Student: What are the starting sequences?

Target, a DUF4174 domain-containing protein from Flammeovirgaceae: MEKLNSSFFILLFFLMTQNAQAQDLKKNQWENRLLLLISNNSQNENFRKQISELKANQEGLKERKLVVYQIFPKEYKMALNTQNELISSKLYSYHNPENSPFKVILIGLDGGVKLERPNFLSCKTLFGTIDSMPMRQNELRRKVH

Antibody Fv: VH: DVQLQESGPSLVKPSQTLSLTCSVTGDSATIGELSWIRKFPGNRLEYMGFVGFLGIIHYNPSLKSRISITRDTSKNQYYLDLNSVTTEDTATYYCANWRGNYWGQGTLVTVSA VL: DIVLTQSPATLSVTPGNSVSLSCRASQSVGQTLHWYQQKSHESPRLLIKYTDDRLSGIPSRFSGSGSGTDFTLSINSVETEDFGMYFCQQSLNSPYTFGGGTKLEIK

Predicted starting complex, target first:
Amino acid sequence: MEKLNSSFFILLFFLMTQNAQAQDLKKNQWENRLLLLISNNSQNENFRKQISELKANQEGLKERKLVVYQIFPKEYKMALNTQNELISSKLYSYHNPENSPFKVILIGLDGGVKLERPNFLSCKTLFGTIDSMPMRQNELRRKVH
Amino acid sequence: DVQLQESGPSLVKPSQTLSLTCSVTGDSATIGELSWIRKFPGNRLEYMGFVGFLGIIHYNPSLKSRISITRDTSKNQYYLDLNSVTTEDTATYYCANWRGNYWGQGTLVTVSA
Amino acid sequence: DIVLTQSPATLSVTPGNSVSLSCRASQSVGQTLHWYQQKSHESPRLLIKYTDDRLSGIPSRFSGSGSGTDFTLSINSVETEDFGMYFCQQSLNSPYTFGGGTKLEIK
Repeated sequence: MEKLNSSFFILLFFLMTQNAQAQDLKKNQWENRLLLLISNNSQNENFRKQISELKANQEGLKERKLVVYQIFPKEYKMALNTQNELISSKLYSYHNPENSPFKVILIGLDGGVKLERPNFLSCKTLFGTIDSMPMRQNELRRKVH
Repeated sequence: DVQLQESGPSLVKPSQTLSLTCSVTGDSATIGELSWIRKFPGNRLEYMGFVGFLGIIHYNPSLKSRISITRDTSKNQYYLDLNSVTTEDTATYYCANWRGNYWGQGTLVTVSA
Repeated sequence: DIVLTQSPATLSVTPGNSVSLSCRASQSVGQTLHWYQQKSHESPRLLIKYTDDRLSGIPSRFSGSGSGTDFTLSINSVETEDFGMYFCQQSLNSPYTFGGGTKLEIK
């Protein structure tokens, strides 16, 4: 009896967190740009280099409303920290069908993929791409005024 | 391998709704994104919209009031509905993985009274 | 809307020669520009994504270059199977748009 109640509670909690996180990711459309870091594991050389590059440029990420997702084969994490690292998902298989060991994807405000590459993406290139977008240029004009 | 195929009516009357299905067969786990693209007579291509990451849906703004794109992952099917069609909607309709790896064969839809 | 102007509209070439196809955008699209081929009675085929990233299975004689507003698809030593329509497409800014196409035909 207690095992069944505990298992039901664990399953219900898991379902609620999956649904809430899916809705959170979807609501980024028109609010935030997304950077998806898809990696087969946290020790991948490109992944480690990419995390270090992003950590060194956090102000630039925030200024451009860039939200980072770390996506592994069976789970994902938000931001650059390790919170929610045990969230089960199919994001990896759905969005990495060729099973690349590492992939960086930039999603614009409209939800469209703006860059995709299987290797390291410097913040210089990342920010240059974002800064060429009309929606980003409108953001910059509003800041000046 | 993955295969995509469009299906639906080849003739639709003006003011009706054009409804198409894209069926995905083979290794369906490899399809994460699906786009609808149409080619008008005279070789003009139009990007209609897509289902993308996290099920995010994007429509061409020119079609936004008339278009609906949905999916049923249990059937490996994607749907396109285009309302209030006119003869100017006559085109060959394609579903594709938007990165271009997989395309359906295309289906010609004629809008005529 | 970003207008993509492809030139020339028709390009006649003898097999074995090399060609360059131009795509000019009315405003910058960064590097988010793609190239498609469509032969008669076939579906479009993506050749190059994001300016210069050639897809697997596409012959190495196809290459892309450019940035911003000016993009080029190069075909070195054109083969008979290369004849058909070529389209550029941008997906940086909605609505996503295609160029009017370049017809590559035998001279």

How does this antibody sit?

Tutor: All structures and outcomes here are computed predictions, not measurements. Numbering runs sequentially along each chain.

Light-chain Thr32, Tyr50, Ser91, Leu92 and Tyr96 gather around target Lys114 and its neighbours. Heavy-chain Phe53 and Leu54 rest against target helices, while heavy-chain Arg99 forms a salt bridge with target Glu116.

Student: Do light-chain Thr32Ser, Ser91Pro and Tyr96Phe weaken the interaction?

Tutor: Yes, predicted binding weakens greatly. All three original residues hydrogen-bond to target Lys114, and the mutant has no reliable placement. Losing the tyrosine hydroxyl or constraining the loop with proline could contribute.

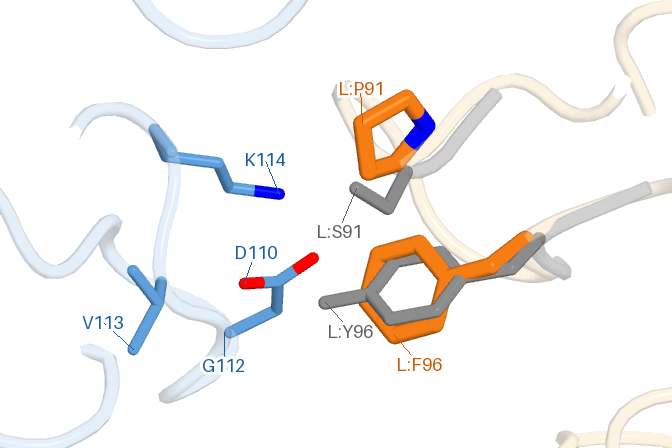
Light-chain Tyr96Phe and Ser91Pro near target Asp110 and Lys114, with old side chains gray, new ones orange and target residues blue. Each close-up shows one of several predicted models, with close polar atoms joined by dashes; the text goes by what most predictions agree on, which may be fewer bonds.

Student: Can heavy-chain Ile56Leu with light-chain Ser94Arg be regarded as beneficial?

Tutor: No, it is predicted to be very detrimental. The arginine gains a salt bridge with target Asp110, but the antibody shifts, and light-chain Tyr50 and Tyr96 each lose a hydrogen bond.

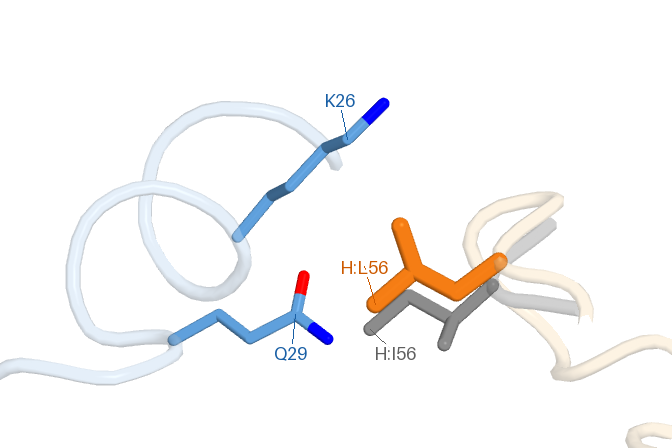
Heavy-chain Ile56Leu near target Lys26 and Gln29, with the old binder overlaid on the new pose.

Student: Is heavy-chain Gly55Asp with light-chain Asn93Ser favourable?

Tutor: Yes, favourable as modelled, and this mutant becomes the parent sequence. The contacts don't explain why: the aspartate only grazes target Lys26, as glycine does, and the serine keeps asparagine's contact with target Pro134.

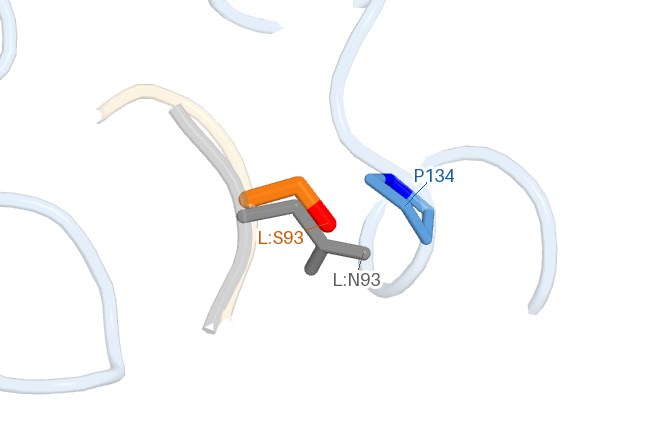
Light-chain Asn93Ser beside target Pro134.

Student: What is your best estimate for heavy-chain Gly32Tyr with light-chain Thr32Asp and Tyr50Leu?

Tutor: They greatly weaken predicted binding, leaving no dependable pose. In the parent sequence, light-chain Tyr50 lies along target residues 113 to 116 and hydrogen-bonds to their backbone. Leucine's side chain cannot make that bond, though the other mutations may also matter.

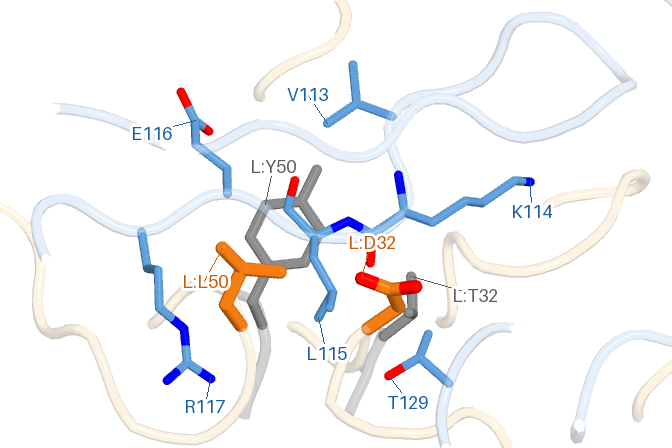
Light-chain Tyr50Leu and Thr32Asp, overlaid on the parent pose, near target Val113 to Arg117.

Student: Briefly: heavy-chain Phe53Glu and Leu54Ser, light-chain Tyr96Lys, and binding?

Tutor: They impair it severely in the prediction, and no convincing complex emerges. Polar side chains replace hydrophobic ones touching target Leu25 and Leu91, and the new lysine might repel target Lys114.

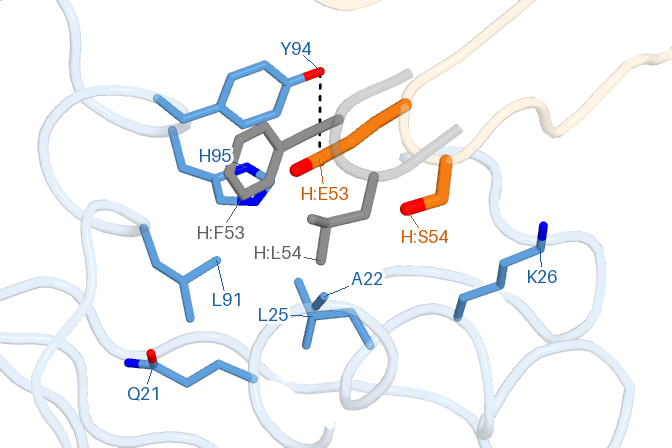
Heavy-chain Leu54Ser and Phe53Glu near target Leu25, Leu91 and Tyr94.

Student: Do heavy-chain Gly52Tyr and light-chain Leu92Glu weaken the interaction?

Tutor: Yes, the modelled interaction weakens. The tyrosine gains contacts with target His95, Ile107 and Val113, but the glutamate stops packing against target Lys114, keeping only the backbone bond there. Light-chain Tyr50 also loses its contact with target Glu116.

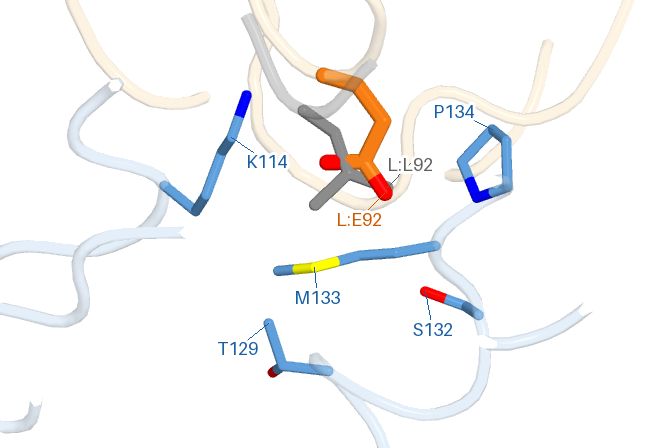
Light-chain Leu92Glu near target Lys114, Met133 and Pro134.

Student: Is heavy-chain Gly52Ser with light-chain Tyr96Phe beneficial?

Tutor: No, it is computed to be strongly detrimental. The serine hardly reaches the target, while phenylalanine loses tyrosine's hydrogen bonds to target Asp110 and Lys114. The missing hydroxyl is the likely cause, although it is not tested alone.

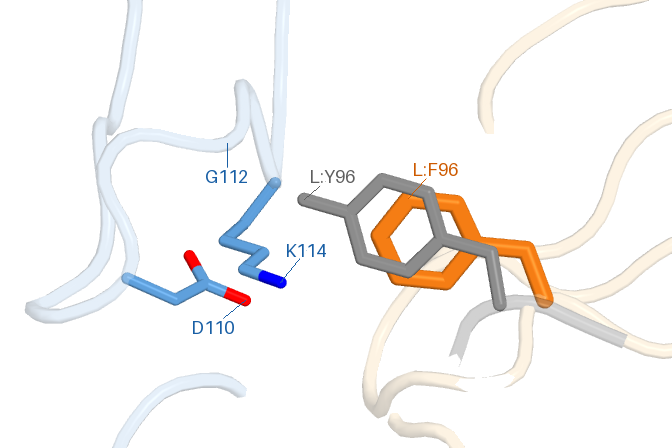
Light-chain Tyr96Phe near target Asp110 and Lys114.

Student: Could you say whether heavy-chain Thr30Val with light-chain Tyr50Lys and Tyr96Trp is favourable?

Tutor: Highly unfavourable, by prediction, with no trustworthy pose. Two tyrosines that hydrogen-bond to the target disappear together, and flexible lysine and bulky tryptophan probably cannot reproduce their geometry.

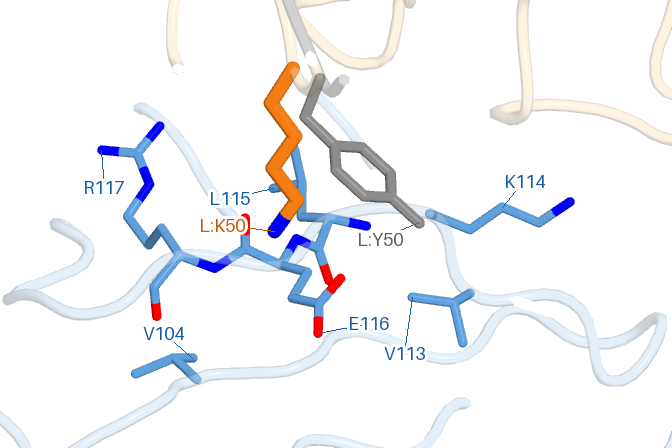
Light-chain Tyr50Lys, overlaid on the parent pose, near target Val113 to Glu116.

Student: Would heavy-chain Ile56Thr and Arg99Gly with light-chain Tyr96Gly strengthen, weaken or preserve binding?

Tutor: Weaken it sharply, by the computed estimate, and the antibody's placement becomes uncertain. Glycines can supply neither arginine's salt bridge to target Glu116 nor tyrosine's bonds to target Asp110 and Lys114.

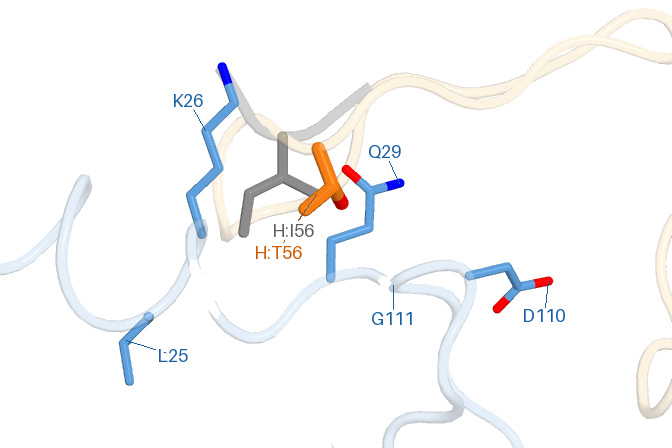
Heavy-chain Ile56Thr near target Lys26 and Gln29.

Student: Briefly: heavy-chain Leu54Phe and Asp55Pro, and binding?

Tutor: Essentially no predicted effect, so the parent sequence stays. Phenylalanine keeps the contact with target Leu25 and trades target Ala22 for Gln21 and Leu91. Proline replaces an aspartate with little contact to lose.

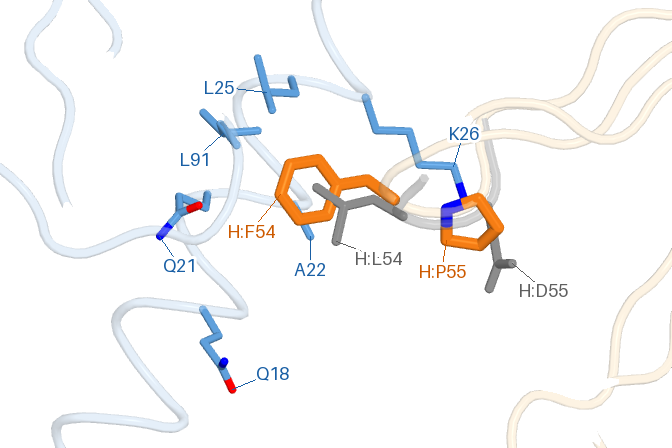
Heavy-chain Leu54Phe and Asp55Pro near target Gln21, Leu25 and Leu91.

Student: Do heavy-chain Phe50Tyr and light-chain Ser94Thr weaken the interaction?

Tutor: Yes, it is expected to weaken greatly. Phenylalanine lies against target Gly111 and Gly112, whereas tyrosine only brushes them, and hydrogen bonds to target Gln29 and Val113 vanish elsewhere. Perhaps the hydroxyl fits poorly against this loop, though the threonine could contribute.

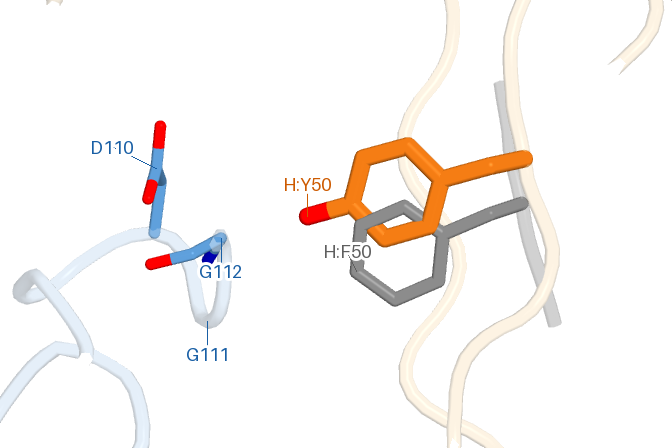
Heavy-chain Phe50Tyr near target Asp110, Gly111 and Gly112.

Student: Can heavy-chain Phe53Val with His58Asn be considered beneficial?

Tutor: No, it is inconsequential as modelled and is not kept. Valine still touches target Tyr94 but loses target Leu91, while asparagine gains hydrogen bonds to target Asp110. Gains and losses may cancel.

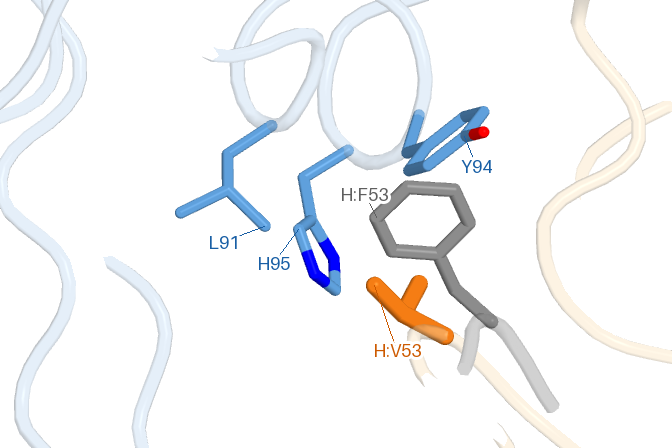
Heavy-chain Phe53Val near target Leu91, Tyr94 and His95.

Student: Is heavy-chain Phe50Trp with light-chain Ser28Asp and Gly30Arg favourable?

Tutor: No, the prediction is unfavourable. The arginine gains packing around target Thr129, but tryptophan loses the contact with target Gly112, and light-chain Leu92 stops packing against target Lys114. Gains at the edge apparently fail to offset central losses.

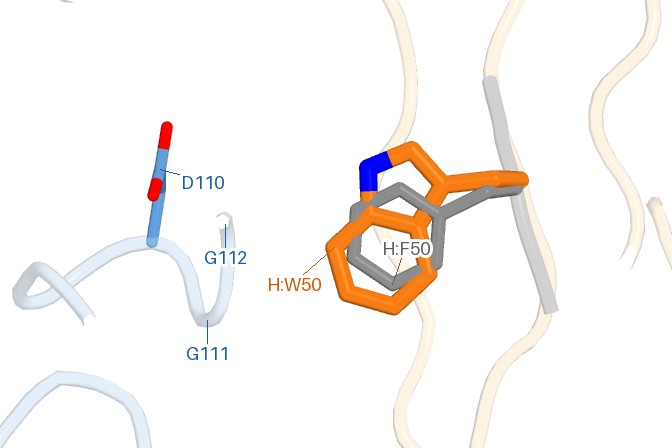
Heavy-chain Phe50Trp near target Gly111 and Gly112.

Student: What is your estimate for heavy-chain Leu54Tyr with light-chain Asp53Leu and Leu92Ile?

Tutor: They strengthen predicted binding, and this mutant becomes the parent sequence. Tyrosine keeps target Ala22 and Leu25, adds target Leu91 and hydrogen-bonds to target His95, which seems to suit a hydrophobic patch with a polar edge. The new leucine reaches target Pro118, and isoleucine retains the backbone bond to target Lys114. Light-chain Asp52 also gains a salt bridge with target Arg117. No single mutation can take the credit.

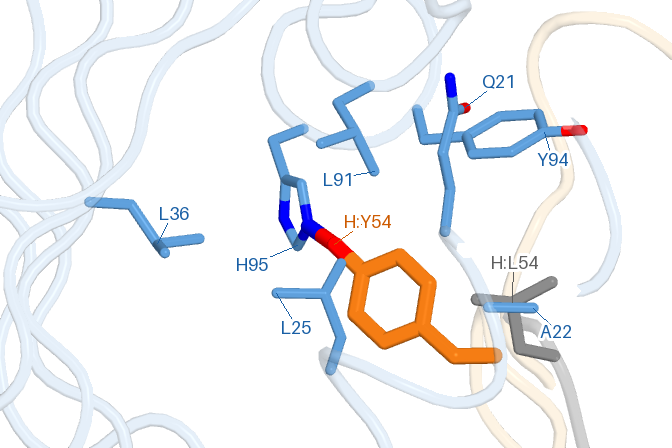
Heavy-chain Leu54Tyr near target Ala22, Leu25, Leu91 and His95.

Student: Which design is best overall?

Tutor: The one carrying heavy-chain Leu54Tyr and Gly55Asp with light-chain Asp53Leu, Leu92Ile and Asn93Ser. It is predicted to bind far better than the start, with moderate confidence in its interface.

Its sequence: VH: DVQLQESGPSLVKPSQTLSLTCSVTGDSATIGELSWIRKFPGNRLEYMGFVGFYDIIHYNPSLKSRISITRDTSKNQYYLDLNSVTTEDTATYYCANWRGNYWGQGTLVTVSA VL: DIVLTQSPATLSVTPGNSVSLSCRASQSVGQTLHWYQQKSHESPRLLIKYTDLRLSGIPSRFSGSGSGTDFTLSINSVETEDFGMYFCQQSISSPYTFGGGTKLEIK

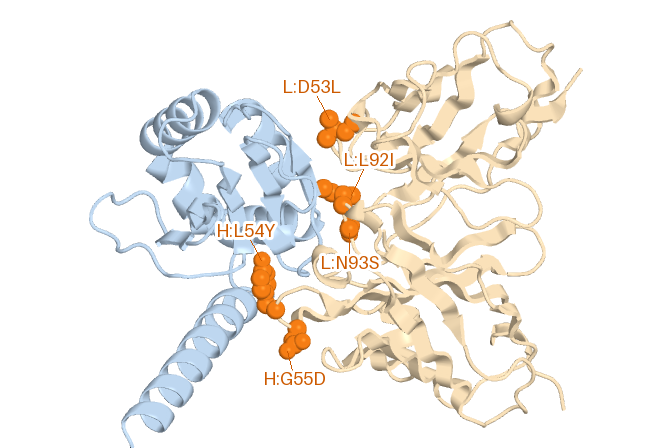
The final complex, with the target pale blue, the binder pale orange and mutated side chains as orange spheres.

Student: What does this target want from a binder?

Tutor: The predictions favour preserving the hydrogen bonds around target Asp110, Val113 and Lys114, made by light-chain Tyr50, Tyr96 and Thr32 and the backbone of light-chain positions 91 and 92. They also favour heavy-chain Phe50 against the target's glycine loop, and complementary charges: heavy-chain Arg99 and light-chain Lys49 for target Glu116, and light-chain Asp52 for target Arg117.

The target helices appear to suit hydrophobic or aromatic residues at heavy-chain 53 and 54, with tyrosine at 54 adding a hydrogen bond, while target Pro118 seems to suit leucine at light-chain 53.

Because the mutations come in groups, each preference is an inference. Still, the predictions argue against replacing light-chain Tyr50 or Tyr96, enlarging heavy-chain Phe50, or adding contacts at the expense of the central hydrogen bonds.